# Nanobody changes against a bacterial N-acetyltransferase

Target, an N-acetyltransferase from Bacteria: MTIQQSDDGKHGTFQLFEGKVLAGEMAYTWAGDEMLIIDHTDVNEDFRGQGVGRKLLDELIAFVRERQVKVIPLCPFAKSVFDKDPSIRDVLKV

Starting nanobody, numbered sequentially along the chain rather than by an antibody scheme: EVQLVESGGGLVQPGGSLRLSCAASGRTDILLFSAWFRQAPGQEREFVAGIYWEIDVTLYADSVRGRFTNSRDNSKNTLYLQMNSLRAEDTAVYYCAAIRKGGKAGYYDAEYYDYWGQGTLVTVSS

Backbone model:
Amino acid sequence: MTIQQSDDGKHGTFQLFEGKVLAGEMAYTWAGDEMLIIDHTDVNEDFRGQGVGRKLLDELIAFVRERQVKVIPLCPFAKSVFDKDPSIRDVLKV
Amino acid sequence: EVQLVESGGGLVQPGGSLRLSCAASGRTDILLFSAWFRQAPGQEREFVAGIYWEIDVTLYADSVRGRFTNSRDNSKNTLYLQMNSLRAEDTAVYYCAAIRKGGKAGYYDAEYYDYWGQGTLVTVSS
């Protein structure tokens, strides 16, 4: 599976592909240059139960850690992962 | 059904201040994001400032950053736009608008907004 990122400076997405098939997408919005909002996560029904949402979140976490950007998980899926996993809370906006 | 009603527009001198209000009523629990747009004669509607209903984060157009402050009072379902250091080019009809939950994340584009108020006129003139 391959993850692709698109970012126009205001809005961005991470997309996970299995070959040429879109398995899922995580969308975010910049709020200034040091914070982003995770807006939603969509998982292709044919790929449910394969950890698509977590793979997308992990890629987003790597992206923001490299740039020292903080995250607000408005998306319920992302929020639930942060609630359950203290190891990724370093990127949360307090 | 959601209803948005703007108020607080008026005539003000350059360098002056105004505070706009947007009262939201009805099914406000379905709202994700609300914003102020403005439209001068012969111009397209332009994003000014917006705020999420559930988190304390505001987006601003570059033209108003540092001069305008967007805020909300959740107890009254009311959004505010504090406009300071007003200039003649701020003259416009100001509209309150909202995107519902499950809508597209095109916050800067008027075409993605589901609900609109009637507008309130702001005139900045000597």

The structures and binding outcomes on this page were all computed by a structure prediction model; none was measured.

## D114->H

The first design changed D114, near the end of the binder's CDR3, to histidine. Binding to the target under D114->H was predicted to be improved, so the change was kept and this design became the parent.

Neither the aspartate nor the histidine had a steady contact with the target. The swap removed a negative charge and added a ring, but the contacts do not explain why that should have helped.

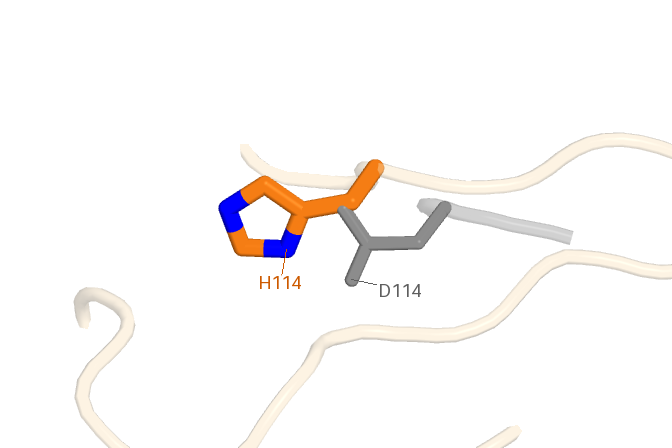
Close-up of D114->H, with the old side chain in gray and the new one in orange; no target residue, which would be blue, is close enough to be drawn. Each close-up shows one of several predicted models, with close polar atoms joined by dashes; the text goes by what most predictions agree on, which may be fewer bonds.

## Y52->F, A105->I and Y108->N

This design made three changes to the parent: Y52->F in CDR2, and A105->I and Y108->N in CDR3. On this prediction, the three together would make binding much weaker, and the parent stayed as it was.

In the parent, Y52 lay against the target's I37 and L74 and hydrogen-bonded to D39. A105 made a backbone hydrogen bond to the target's H11 and sat against D39, while Y108 covered K10. The model did not settle on a placement for the new design, so its contacts cannot be read. Y52->F removed a hydroxyl that could bond to D39, and Y108->N removed an aromatic ring. Either could have contributed, but the trial does not separate the three changes.

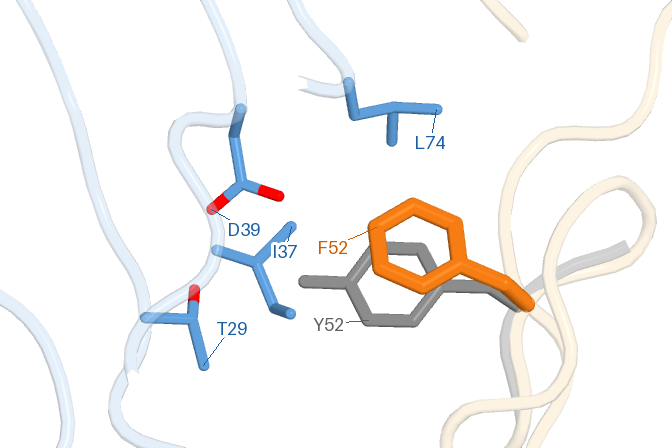
Close-up of Y52->F, laid onto the earlier design's pose, with the target's T29, I37, D39 and L74.

## I55->Y

Here I55, in the binder's CDR2, became tyrosine. The interface with the target after I55->Y was predicted to be less stable, and the change was dropped.

I55 had rested on two greasy target residues, I37 and I72. The tyrosine had no reliable placement, so what replaced those contacts is unknown. A likely reason for the loss is that tyrosine is bulkier and carries a polar hydroxyl, which suits an oily patch less well than a compact isoleucine.

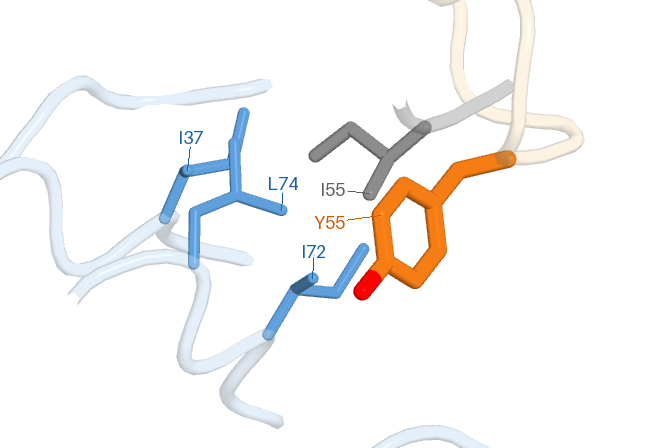
Close-up of I55->Y with the target's I37, I72 and L74.

## A105->T

This design changed A105, in CDR3, to threonine. Binding to the target under A105->T was predicted to be preserved, with no clear difference from the parent, which was retained.

The backbone hydrogen bond from position 105 to the target's H11 remained, as did the contact with D39. The threonine also touched H40. Because the main bond here comes from the backbone, a modest change of side chain could plausibly leave it intact.

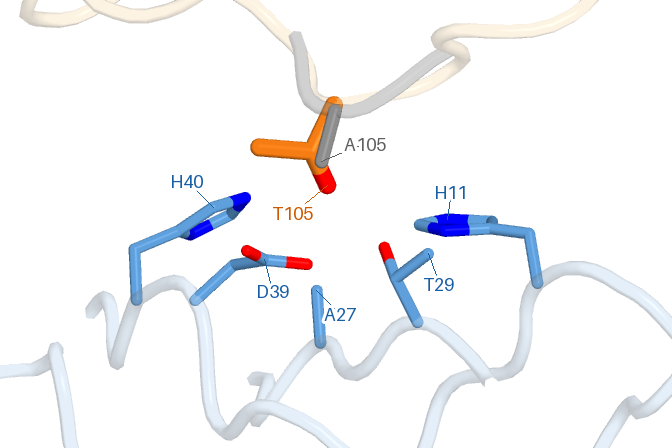
Close-up of A105->T with the target's H11, A27, T29, D39 and H40.

## Y52->E

Position 52 was changed again, this time alone and to glutamate. On this prediction, Y52->E would make binding much weaker, and the parent was unchanged.

The tyrosine's contacts were those described earlier: I37 and L74 beside its ring, and a hydrogen bond to D39. No dependable pose emerged for the glutamate. The likely problem is charge, since glutamate would bring a negative group close to the target's negative D39 while giving up the ring that covered I37 and L74.

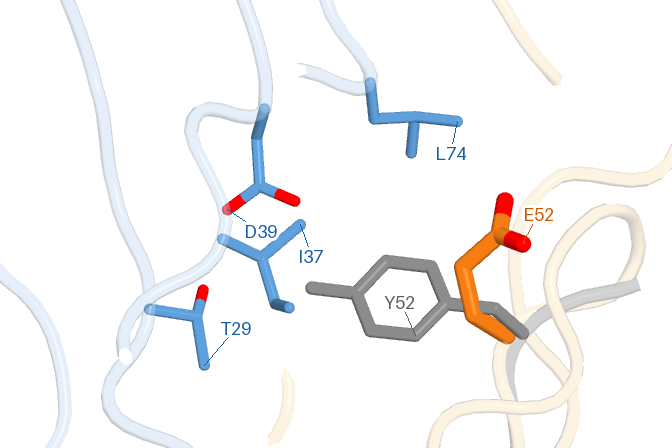
Close-up of Y52->E, laid onto the earlier design's pose, with the target's T29, I37, D39 and L74.

## W53->V, K104->R and D109->E

This design combined W53->V in CDR2 with K104->R and D109->E in CDR3. The interface with the target was predicted to be about as stable as before, and none of the three changes was carried forward.

W53 and D109 had no steady contact with the target, and neither did their replacements. K104 made only a marginal contact with the target's E25, which the arginine did not keep. With so little touching the target at these positions, a small net effect is unsurprising, though opposing effects could also have cancelled.

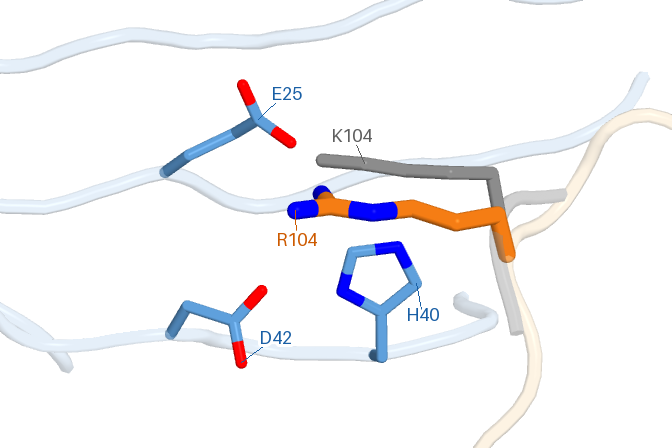
Close-up of K104->R with the target's E25, H40 and D42.

## L32->Y and S34->M

Two CDR1 residues changed together, L32->Y and S34->M. Binding to the target under this pair was predicted to be improved, and both changes passed into the parent.

L32 had made only a slight contact with the target's L74. Y32 lay more firmly against L74 and added a hydrogen bond to D39. Position 34 had no steady target contact before or after. The tyrosine offers the more visible explanation, pairing an aromatic face for L74 with a hydroxyl for D39, but this trial alone does not divide the credit.

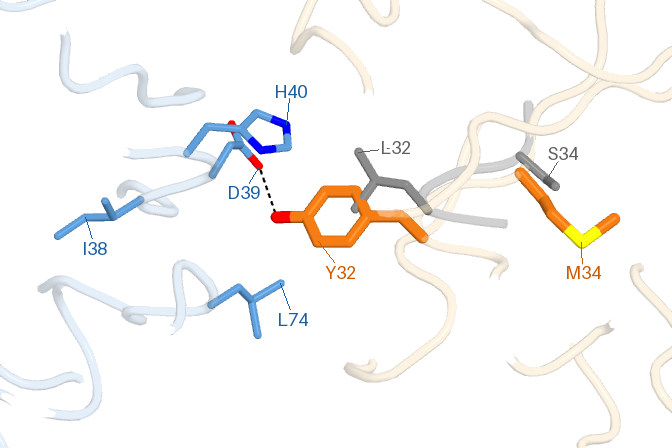
Close-up of L32->Y and S34->M with the target's I38, D39, H40 and L74.

## T58->S

The next design changed T58, in CDR2, to serine, which trims away one methyl group. On this prediction, T58->S would make binding stronger, and the change joined the parent.

Neither residue had a steady contact with the target. Serine keeps the hydroxyl and is slightly smaller, but nothing in the modelled contacts accounts for the gain.

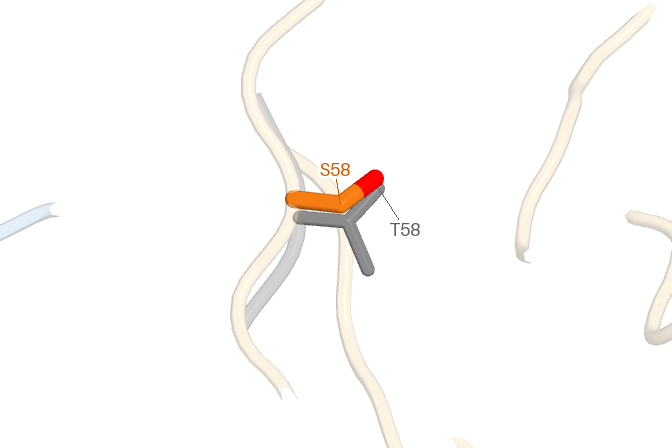
Close-up of T58->S; no target residue is close enough to be drawn.

## L59->Y

L59, one position further along CDR2, became tyrosine. The interface with the target after L59->Y was predicted to be far less stable, and leucine was retained.

L59 had sat against the target's A31, a small residue. The tyrosine could not be placed with confidence. Its larger, more polar side chain may have been hard to fit where a leucine had met an alanine.

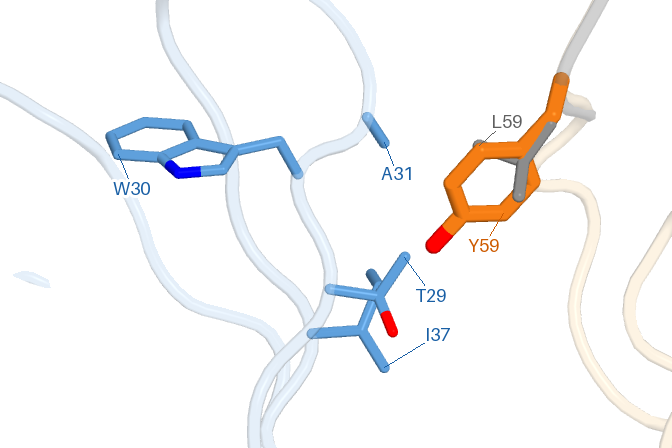
Close-up of L59->Y, laid onto the earlier design's pose, with the target's T29, W30, A31 and I37.

## Y108->F

Position 108, in CDR3, was now changed alone, from tyrosine to phenylalanine. Binding to the target under Y108->F was predicted to be badly impaired, so Y108 stayed.

In the parent, Y108 lay against the target's K10 and H11; F108 kept only K10. Elsewhere, L59 lost its contact with A31 and Y107 lost a backbone hydrogen bond to H11, while Y52 gained a hydrogen bond to T29. The only atom removed was the hydroxyl oxygen, which suggests that the ring alone is not enough here and that the polar group matters too.

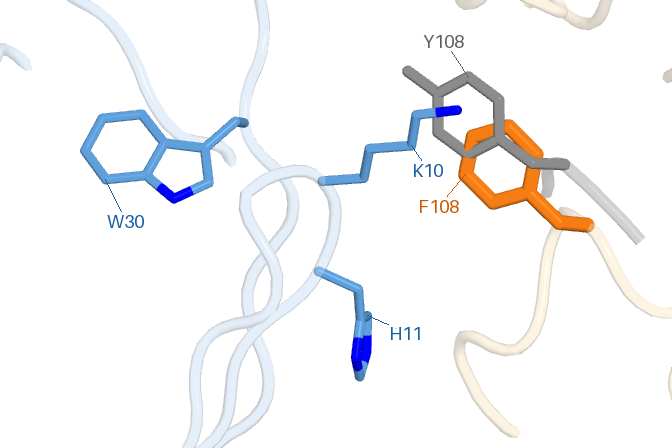
Close-up of Y108->F with the target's K10, H11 and W30.

## F33->V, A105->S and G106->R

This design changed F33->V in CDR1 together with A105->S and G106->R in CDR3. On this prediction, the trio would make binding much stronger, and all three changes entered the parent.

Position 33 had no steady target contact in either form. S105 lost the backbone hydrogen bond to H11 and kept only light contact with H11 and D39. R106, by contrast, lay against H11, which G106 had only grazed. Y52 gained both a hydrogen bond and packing with T29, and Y107 moved from H11 to K10. The arginine's longer side chain may have helped by covering more of the target, but the three changes were not tested apart.

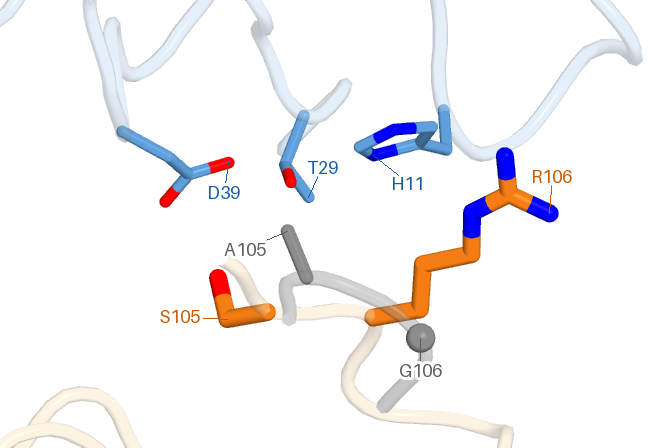
Close-up of A105->S and G106->R with the target's H11, T29 and D39.

## K104->R

K104->R was tried again, now by itself on the updated parent. The interface with the target was predicted to be about as stable as before, and lysine was kept.

K104 had been only lightly in contact with the target's E25 and H40. R104 formed salt bridges with E25 and D42. These look favorable, yet brought no clear gain, perhaps because charged groups must give up water to pair.

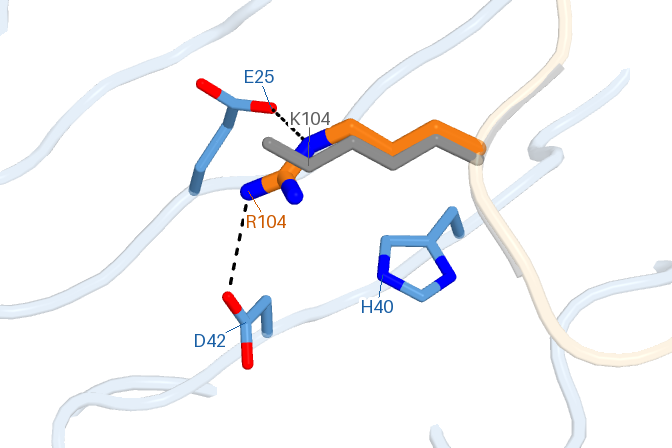
Close-up of K104->R with the target's E25, H40 and D42.

## Y52->F and Y108->T

Two tyrosines changed at once, Y52->F in CDR2 and Y108->T in CDR3. Binding to the target under this pair was predicted to be badly impaired, and both tyrosines remained in the parent.

Y52 had hydrogen-bonded to the target's T29 and D39; F52 still covered T29, I37 and L74 but lost both bonds. Y108 had bonded to D8 and lain against K10 and H11, whereas T108 kept only a hydrogen bond to H11. New contacts, including a salt bridge from R106 to D8, did not make up the difference. The lost hydroxyl at 52 and the lost ring at 108 are both plausible causes, and the pair does not separate them.

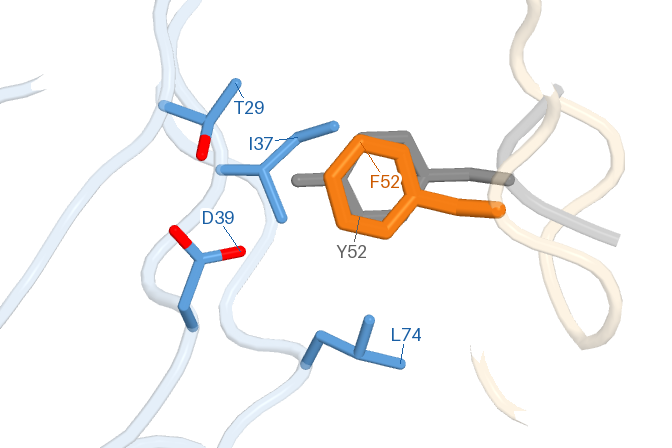
Close-up of Y52->F with the target's T29, I37, D39 and L74.

## Y108->K

This design changed Y108 alone, to lysine. On this prediction, Y108->K would make binding weaker, and the parent did not change.

The hydrogen bond to the target's D8 and the packing on K10 and H11 gave way to a faint contact with K10. Elsewhere the binder's D62 gained a salt bridge with K10. Lysine has no ring, and its positive charge is poorly matched to the target's K10, which probably contributed to the loss.

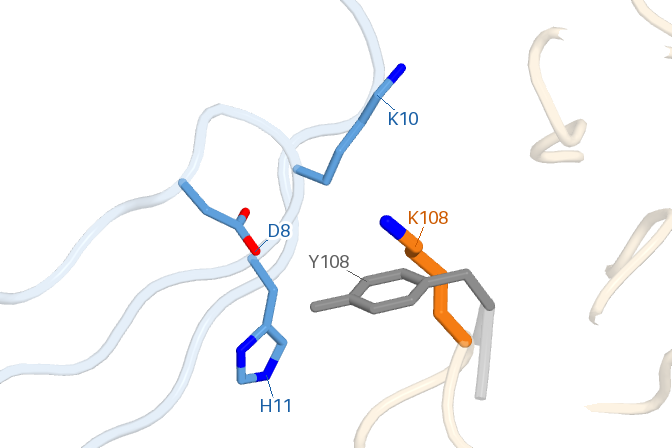
Close-up of Y108->K with the target's D8, K10 and H11.

## Y32->H

Y32, in CDR1, became histidine. The interface with the target after Y32->H was predicted to be less stable, and tyrosine was kept.

H32 retained the hydrogen bond to the target's D39 and still lay against D39 and L74, while V57 gained a contact with I37. The contacts therefore do not explain the loss. Histidine's smaller, more polar ring may simply suit L74 less well.

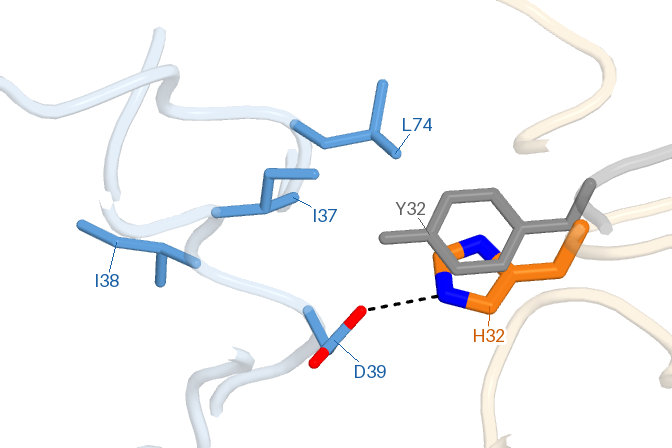
Close-up of Y32->H with the target's I37, I38, D39 and L74.

## R106->H

R106, in CDR3, was changed to histidine. Binding to the target under R106->H was predicted to be preserved, and the parent kept its arginine.

Both side chains lay against the target's H11, and the histidine added a hydrogen bond to it. K104 also gained contacts with H40 and D42, while V57 lost M35 and Y108 lost H11. These gains and losses may roughly have balanced.

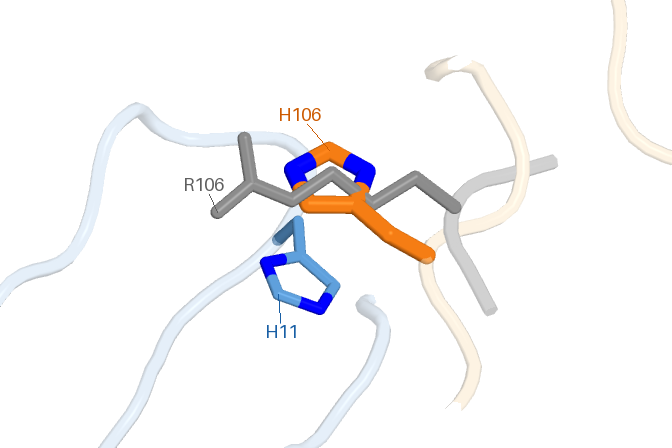
Close-up of R106->H with the target's H11.

## Y32->L

This design returned position 32 to leucine while keeping M34 and the parent's other changes. On this prediction, Y32->L would make binding much weaker, and Y32 was retained.

L32 still touched the target's L74 but lost the hydrogen bond to D39, and Y52 lost its packing on D39. Leucine can cover a greasy neighbor but cannot hydrogen-bond through its side chain, which probably accounts for part of the loss.

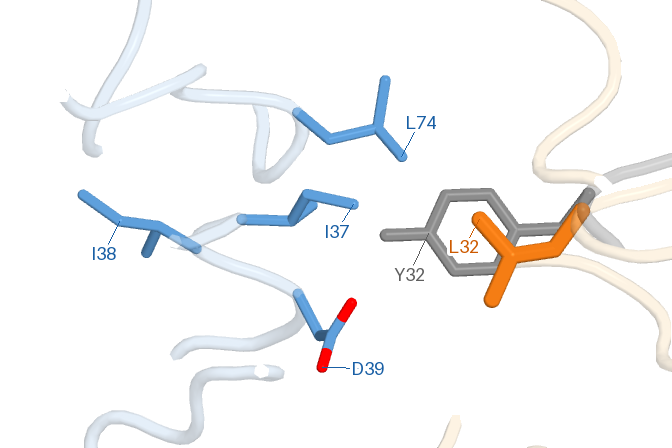
Close-up of Y32->L with the target's I37, I38, D39 and L74.

## The best design

The best design carried L32->Y, F33->V, S34->M, T58->S, A105->S, G106->R and D114->H. It was predicted to bind far better than the starting nanobody.

Best design: EVQLVESGGGLVQPGGSLRLSCAASGRTDILYVMAWFRQAPGQEREFVAGIYWEIDVSLYADSVRGRFTNSRDNSKNTLYLQMNSLRAEDTAVYYCAAIRKGGKSRYYDAEYYHYWGQGTLVTVSS

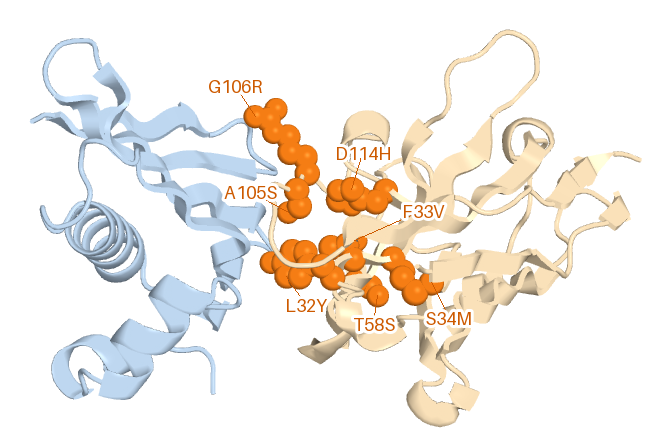
The whole complex, with the target in pale blue, the binder in pale orange, and the side chains that differ from the start as orange spheres.

## What this target wants from a binder

The predictions favor tyrosine at binder positions 32, 52 and 108, where an aromatic ring and a hydroxyl seem to be needed together. Y32 and Y52 both serve the target's D39 and L74, with Y52 also reaching T29 and I37. Y108 serves D8, K10 and H11. At 108, phenylalanine and lysine each failed alone. At 52, glutamate failed alone, while phenylalanine failed only in combinations. At 32, both histidine and leucine fell short.

Between these tyrosines, the predictions favor compact, greasy side chains: I55 against I37, I72 and L74, and L59 against A31. Tyrosine was worse at both, so aromatic bulk is best avoided there. V57 and Y107 also touch the target but were never varied.

The rest of CDR3 looks more forgiving. Lysine and arginine were equivalent at 104, even when arginine formed salt bridges, and arginine and histidine were equivalent at 106, next to H11. The large gain that came with R106 was shared with V33 and S105, so its own part is unknown.

H114 and S58 each helped alone without a steady target contact. They are worth keeping on these predictions, but they offer no contact rule to copy.